Interviewer: A phenylalanine on a loop marks this site on the ferrous iron transporter FeoA-like domain-containing protein from Petrotogaceae.

The target reads: MIIPLSSMTQGCSGKIVRYELDEDTKERLISMGLIIGKEIELVHISPFNDPFVYKIEDNKIMLRKSEASKIYVEISEEIIPLLNAKCGKYKVLSCNGGPFFLNKMKNNGIEPGNEIEVLENKGKITIKSLDKIFIIGKGQAKKIICKKEG

The starting minibinder, of 80 residues, reads: SMRLFQEEPLRFMQKIKDLLEEVLPSATIHQAEHILDQLKNYKERLEEAFKNYPKMRKELRRIIEKLISIVEEAIKEKKQ

Backbone model:
Amino acid sequence: MIIPLSSMTQGCSGKIVRYELDEDTKERLISMGLIIGKEIELVHISPFNDPFVYKIEDNKIMLRKSEASKIYVEISEEIIPLLNAKCGKYKVLSCNGGPFFLNKMKNNGIEPGNEIEVLENKGKITIKSLDKIFIIGKGQAKKIICKKEG
Amino acid sequence: SMRLFQEEPLRFMQKIKDLLEEVLPSATIHQAEHILDQLKNYKERLEEAFKNYPKMRKELRRIIEKLISIVEEAIKEKKQ
């Protein structure tokens, strides 16, 4: 599916497919590495949703919302709760809970942008993160949104 | 809850500080000027968002102005 860059979820990646920018702005952003066909990841969002920090290859760039809303990316539609994840590698996109839950997940390497591996999902979910293996209950897993890695 | 709300701008500015350390050494003058413009815009948003919280606004202003100064100094050095 194709969305504006400003609508990406933090930790998500997409392929740049088009711009709706004036020529001067487009040339400036292209010179900074915003090139059609390149993969781009949303790394940080300001608490005011302006500016955004993106990563393209090994470079990071800040964009205003007015710029990011006029750049379009194609993203994967395999965004699921960890509760429903099959075995494989995933990137954590969000953890939805209170500070105590968030700290517990973070201590186990479950936070936005981190990679985890699902080893088994049969009632309880066995995952590998930070070279450790542990089990997550259904109630915790439904609060963790992830994207399948290739 | 109030403490968590006030921490988000501080955490974002720490991410900005880390970003500057990573990218400014190899940035062109144009890239550095782009960053400066973004930080000045973010400062304006901080000032407005915290206009009713003067202690927090002052602390956030001090931090963002320090980041702006780092970029301004880098631009000056690159022009020499």

How are its mutants judged?

Designer: Every structure and outcome here comes from prediction, and none from measurement. Each mutant is built on and compared with the template, the best design so far.

Interviewer: Will the target be bound less tightly after Phe12Tyr?

Designer: Yes, less tightly, by prediction. Phe12, on the binder's first helix, lies against target His44, Ile45, Ser46, Pro47, Pro51 and Val53. With tyrosine the binder cannot be placed reliably, so perhaps this patch has no room for a hydroxyl.

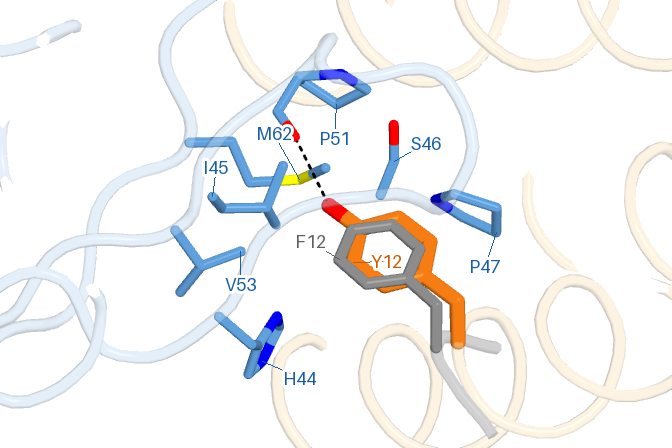
Phe12Tyr, old side chain gray and new orange, with target residues including Pro47 and Pro51 in blue. Dashes in these pictures mark polar contacts in a single prediction; a bond that most other predictions lack is treated as absent in the text.

Interviewer: Is Phe50Tyr harmful or helpful?

Designer: Neither, the predictions suggest, so the template stays. Either ring at this position on the second helix meets the target's loop phenylalanine, Phe48.

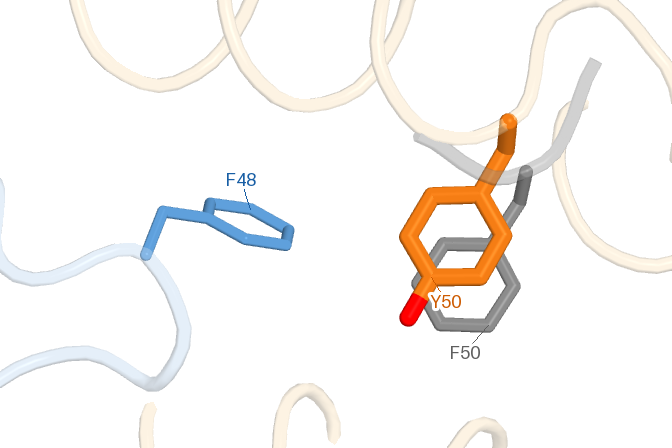
Phe50Tyr beside target Phe48.

Interviewer: Does binding survive Asn41Glu intact?

Designer: Yes, and it is predicted to improve, so this becomes the template. Asparagine rests against target Arg64; glutamate keeps that contact and adds a salt bridge, while binder Asp37 loses its own. Position 41 may be the better place for that pairing.

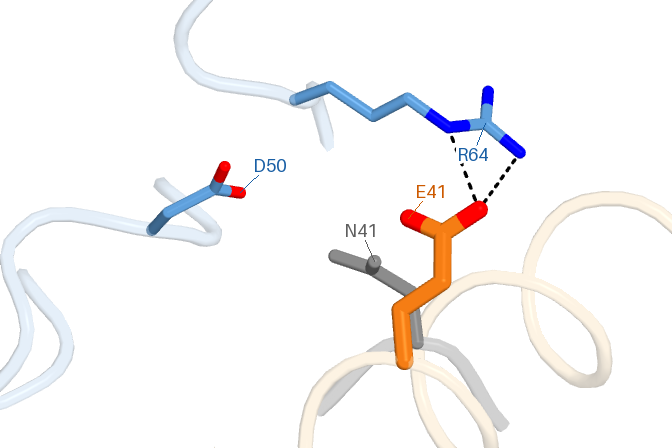
Asn41Glu with target Asp50 and Arg64.

Interviewer: How does Phe12Ile affect recognition of the target?

Designer: Predicted recognition suffers badly. No dependable binding arrangement emerges, probably because a short, branched side chain cannot cover the target loop as the ring does.

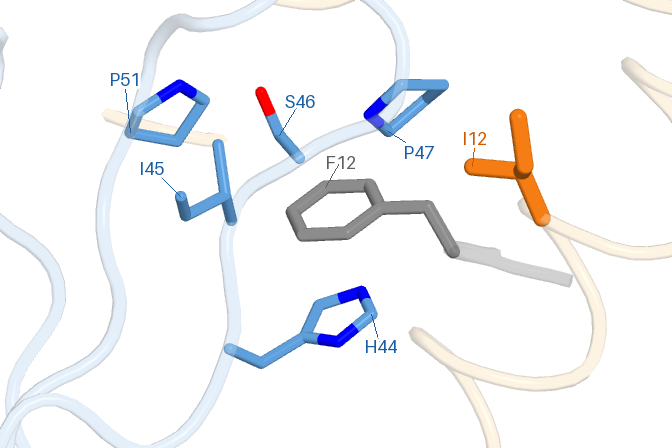
Phe12Ile near target Ile45, Pro47 and Pro51.

Interviewer: Does Lys15Val give better affinity than the template has?

Designer: Yes, better computed affinity, and it is carried forward. Both side chains reach target His44 from the first helix, and binder Phe12 regains a contact with target Val53. A compact, uncharged group seems to suit this strand.

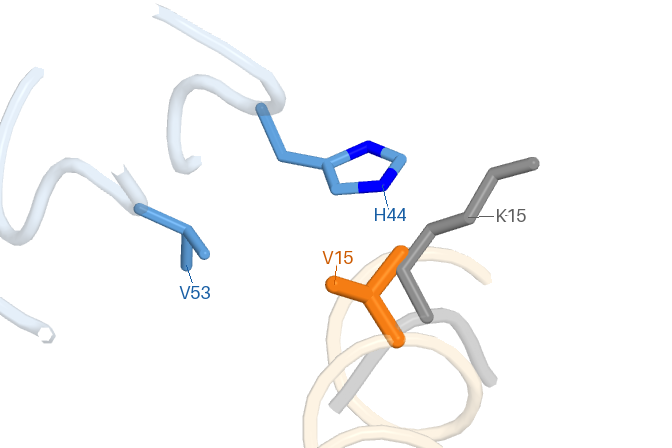
Lys15Val with target His44 and Val53.

Interviewer: Does Val15Glu reduce affinity?

Designer: Yes, it sharply reduces predicted affinity. Valine's contact with target His44 gives way to an uncertain complex. Since valine also outranks lysine, either charge may be unwelcome here.

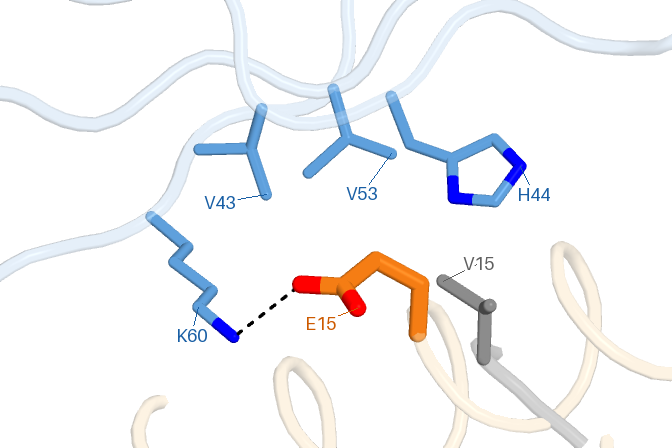
Val15Glu near target His44, Val53 and Lys60.

Interviewer: Will the target be held less tightly after Tyr42Gly?

Designer: Yes, far less tightly, as modelled. The tyrosine leans on target Phe48 from the second helix, and without it no convincing fit appears. Glycine removes the side chain and may also loosen the helix.

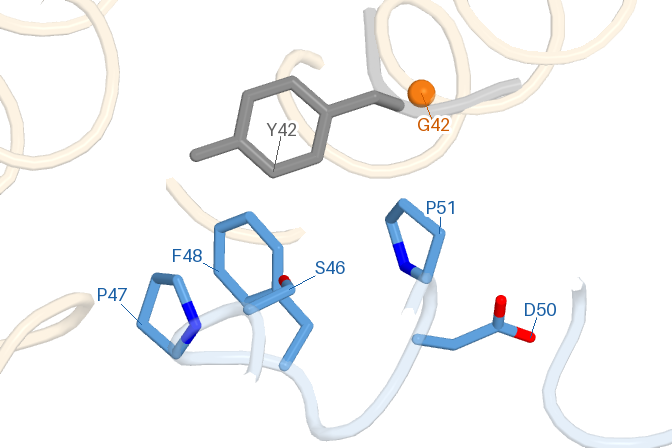
Tyr42Gly laid onto the template's pose, near target Phe48 and Pro51.

Interviewer: Is Tyr42Ile harmful or helpful?

Designer: Harmful, apparently, in the prediction. Isoleucine touches target Pro51 instead of Phe48, and binder Phe12 loses target Ile45 and Val53. Hydrophobicity alone seems not to replace the ring's reach.

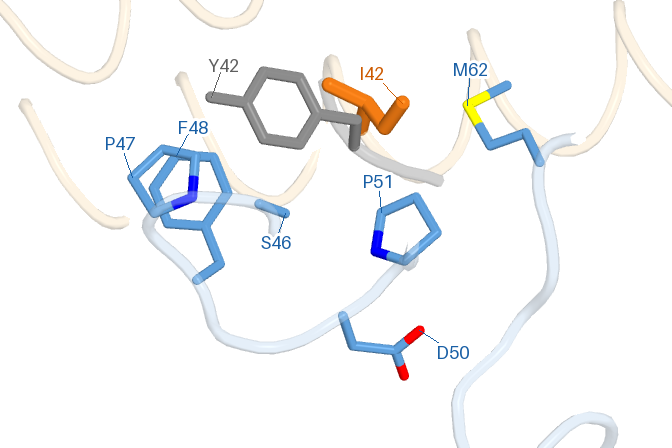
Tyr42Ile near target Phe48, Pro51 and Met62.

Interviewer: Does binding survive Arg45Val intact?

Designer: No, it is expected to weaken greatly. Binder Arg45 lies along target Phe48 and engages target Asp50 through a salt bridge and a backbone hydrogen bond. Valine's side chain can form neither bond, and the binder's placement becomes doubtful.

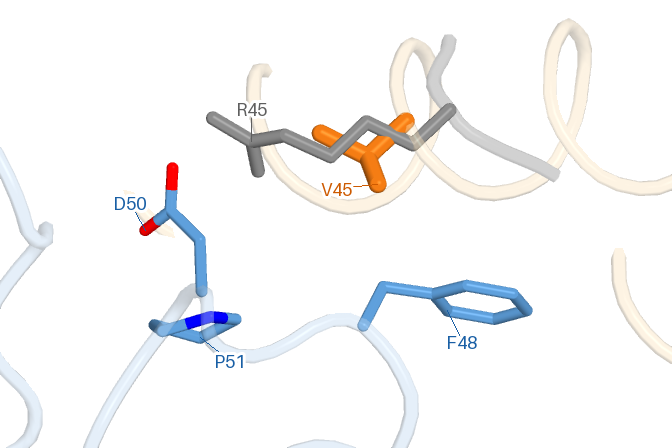
Arg45Val with target Phe48, Asp50 and Pro51.

Interviewer: What does Phe12Tyr do to recognition on the present template?

Designer: Modelled recognition suffers severely. Phenylalanine's fit around target Pro47 and Pro51 again has no trustworthy counterpart, so binder Glu41 and Val15 evidently do not offset the hydroxyl.

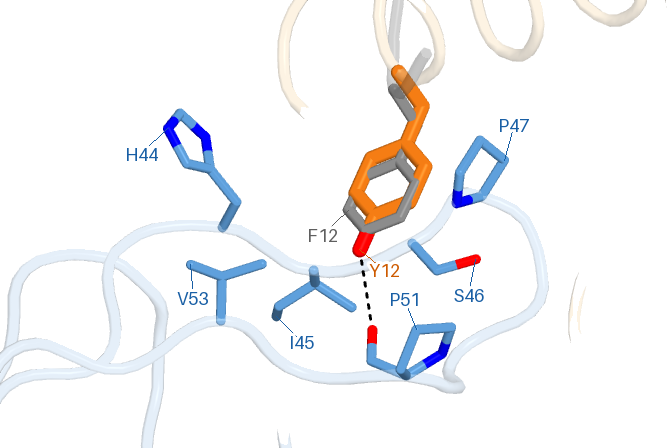
Phe12Tyr near target Pro47, Pro51 and Val53.

Interviewer: Does Arg45Asn give better affinity than the template?

Designer: No, poorer predicted affinity. Asparagine keeps touching target Phe48 but loses the bonds to target Asp50. Binder Glu41 now sits close to that aspartate, so like charges may add to the cost.

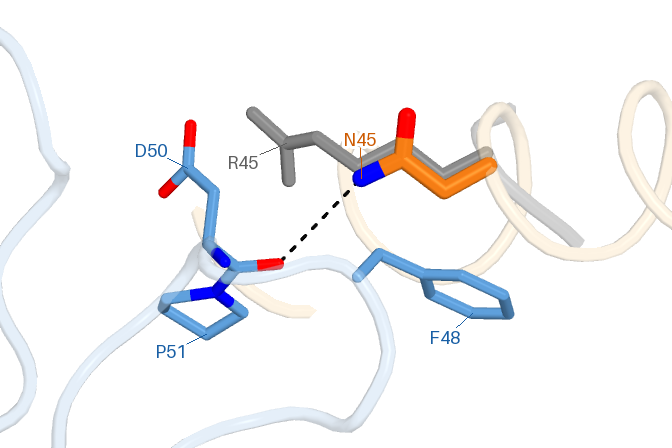
Arg45Asn with target Phe48, Asp50 and Pro51.

Interviewer: Does Phe12Asn lower affinity?

Designer: Yes, computed affinity falls steeply. The complex is left poorly defined, presumably because a small polar amide is no substitute for a ring against the target's prolines.

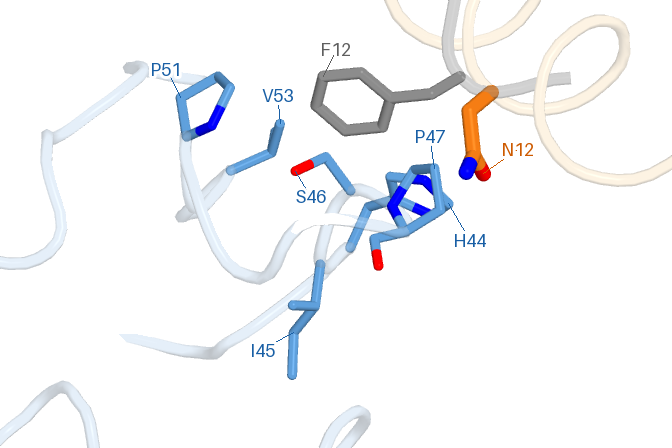
Phe12Asn near target Ile45, Pro47 and Pro51.

Interviewer: Will binding be looser after His34Leu?

Designer: Yes, much looser, by prediction. This histidine on the second helix touches target Met32 and hydrogen-bonds to the backbone of target Met62. Leucine cannot supply that bond, which may be why no reliable arrangement appears.

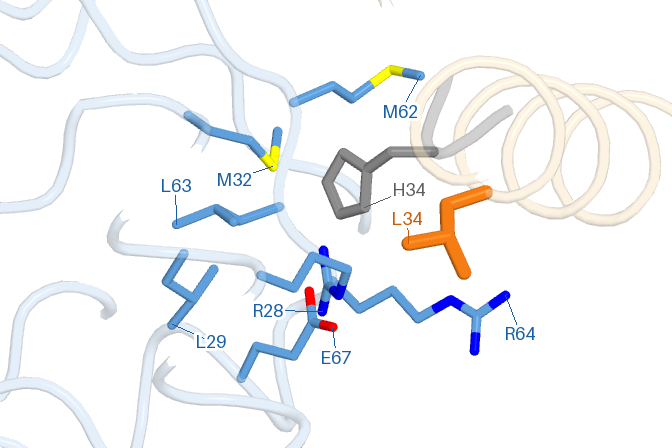
His34Leu near target Arg28, Met32 and Met62.

Interviewer: Does Leu46Tyr harm or help?

Designer: It does great harm, the predictions suggest. Leucine sits against target Phe48, whereas the mutant has no clear docking position. The larger, more polar tyrosine may crowd the loop.

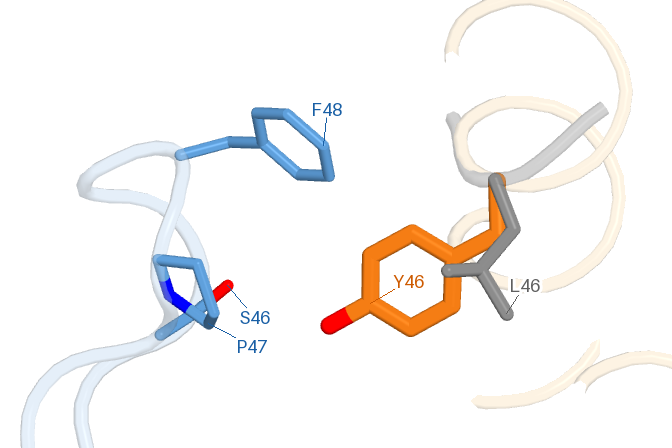
Leu46Tyr with target Ser46, Pro47 and Phe48.

Interviewer: Does binding come through Val23Leu intact?

Designer: No, modelled binding weakens drastically. Either residue on the first helix only grazes target Lys60, though binder Leu39 loses its contact with target Met62. The contacts do not explain so large a drop.

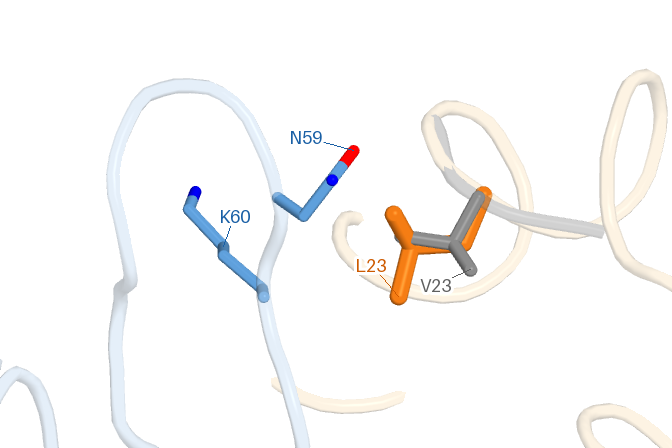
Val23Leu beside target Asn59 and Lys60.

Interviewer: I wonder how Arg45Thr affects recognition.

Designer: Predicted recognition suffers. Threonine hydrogen-bonds to target Arg64 but gives up target Phe48 and Asp50, and binder Tyr42 also leaves that phenylalanine. The new bond apparently cannot repay arginine's lost hold on the loop.

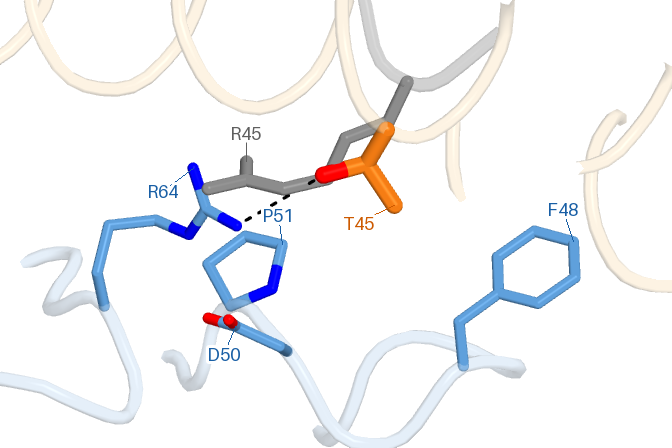
Arg45Thr near target Phe48, Asp50 and Arg64.

Interviewer: Does Gln38Ile give better affinity than the template?

Designer: Yes, far better predicted affinity, and it becomes the template. Glutamine, on the second helix, hydrogen-bonds to the backbone of target Met62, Leu63 and Arg64. Isoleucine forfeits those bonds but still nestles against the same residues and adds target Pro51, while binder Tyr42 gains target Ser46 and Pro51. A buried amide must shed water to make its bonds, so snug nonpolar packing may be worth more here.

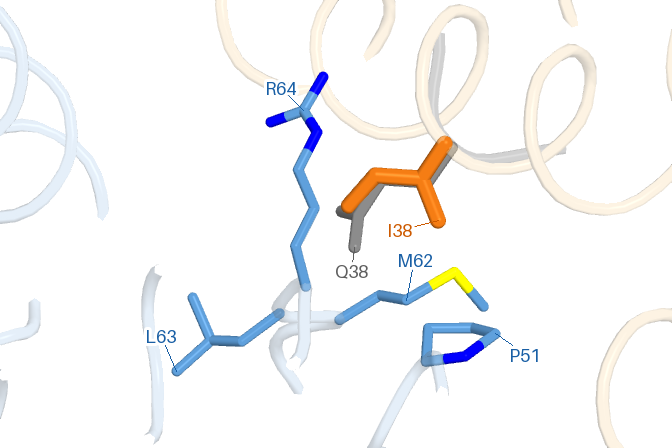
Gln38Ile with target Pro51, Met62, Leu63 and Arg64.

Interviewer: Does Phe12Leu reduce affinity?

Designer: Yes, heavily, as computed. Leucine meets target Phe48 instead of the patch around target Pro47 and Pro51. The binder shifts, taking its Glu8 and Pro9 off target Pro47 and its Val15 off target His44, which suggests the ring keeps the first helix in register.

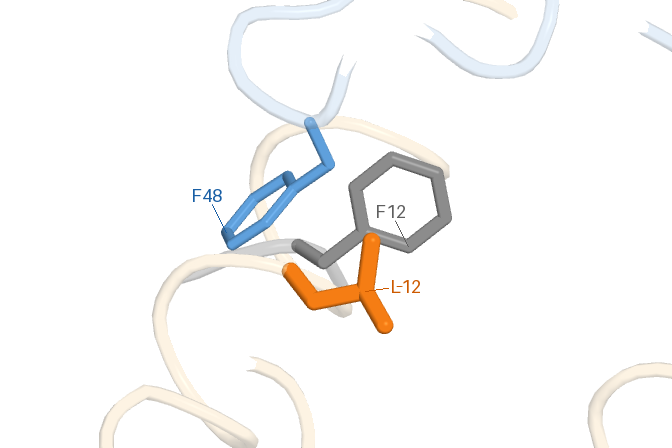
Phe12Leu beside target Phe48, with the old binder laid onto the new pose.

Interviewer: Will the target be bound less tightly after Tyr42Arg?

Designer: Yes, less tightly, in the model. Arginine trades tyrosine's contacts with target Ser46, Phe48 and Pro51 for a salt bridge to target Asp50. The binder moves, and its Glu8 and Pro9 leave target Pro47. Aromatic packing seems to matter more here than a charge pair.

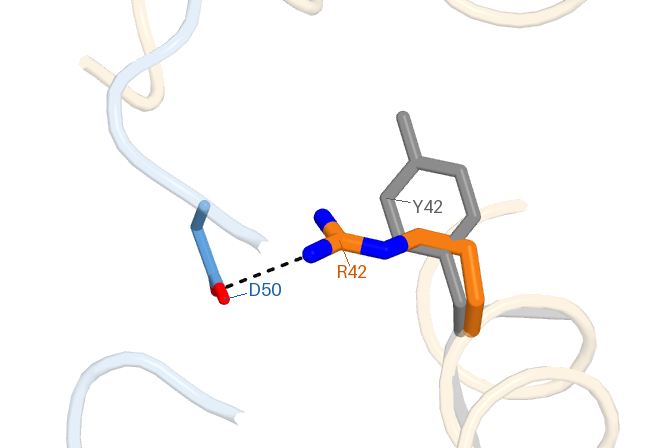
Tyr42Arg beside target Asp50, with the old binder laid onto the new pose.

Interviewer: Which design ranks best overall?

Designer: Lys15Val+Gln38Ile+Asn41Glu, which is predicted to bind far better than the start, with a confidently modelled interface.

Its sequence is: SMRLFQEEPLRFMQVIKDLLEEVLPSATIHQAEHILDILKEYKERLEEAFKNYPKMRKELRRIIEKLISIVEEAIKEKKQ

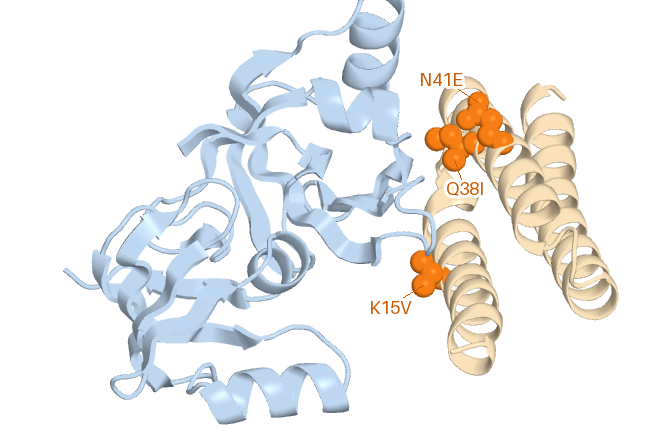
The final complex, target pale blue and binder pale orange, with side chains that differ from the start as orange spheres.

Interviewer: What does this target want from a binder?

Designer: The predictions favor close packing around the target loop from Ser46 to Pro51. On the binder, that means phenylalanine at 12, tyrosine at 42, leucine at 46, and arginine at 45 to pair with target Asp50. Along the target's strands they favor nonpolar, branched side chains, valine at binder position 15 and especially isoleucine at 38. Polar partners belong at binder position 34, where histidine bonds to the target backbone, and at 41, where glutamate faces target Arg64.

They disfavor shrinking the ring at binder position 12 or adding a hydroxyl to it, placing a charge at 15, removing the ring at 42, shortening 45, putting leucine at 34, and adding bulk at 23 or 46.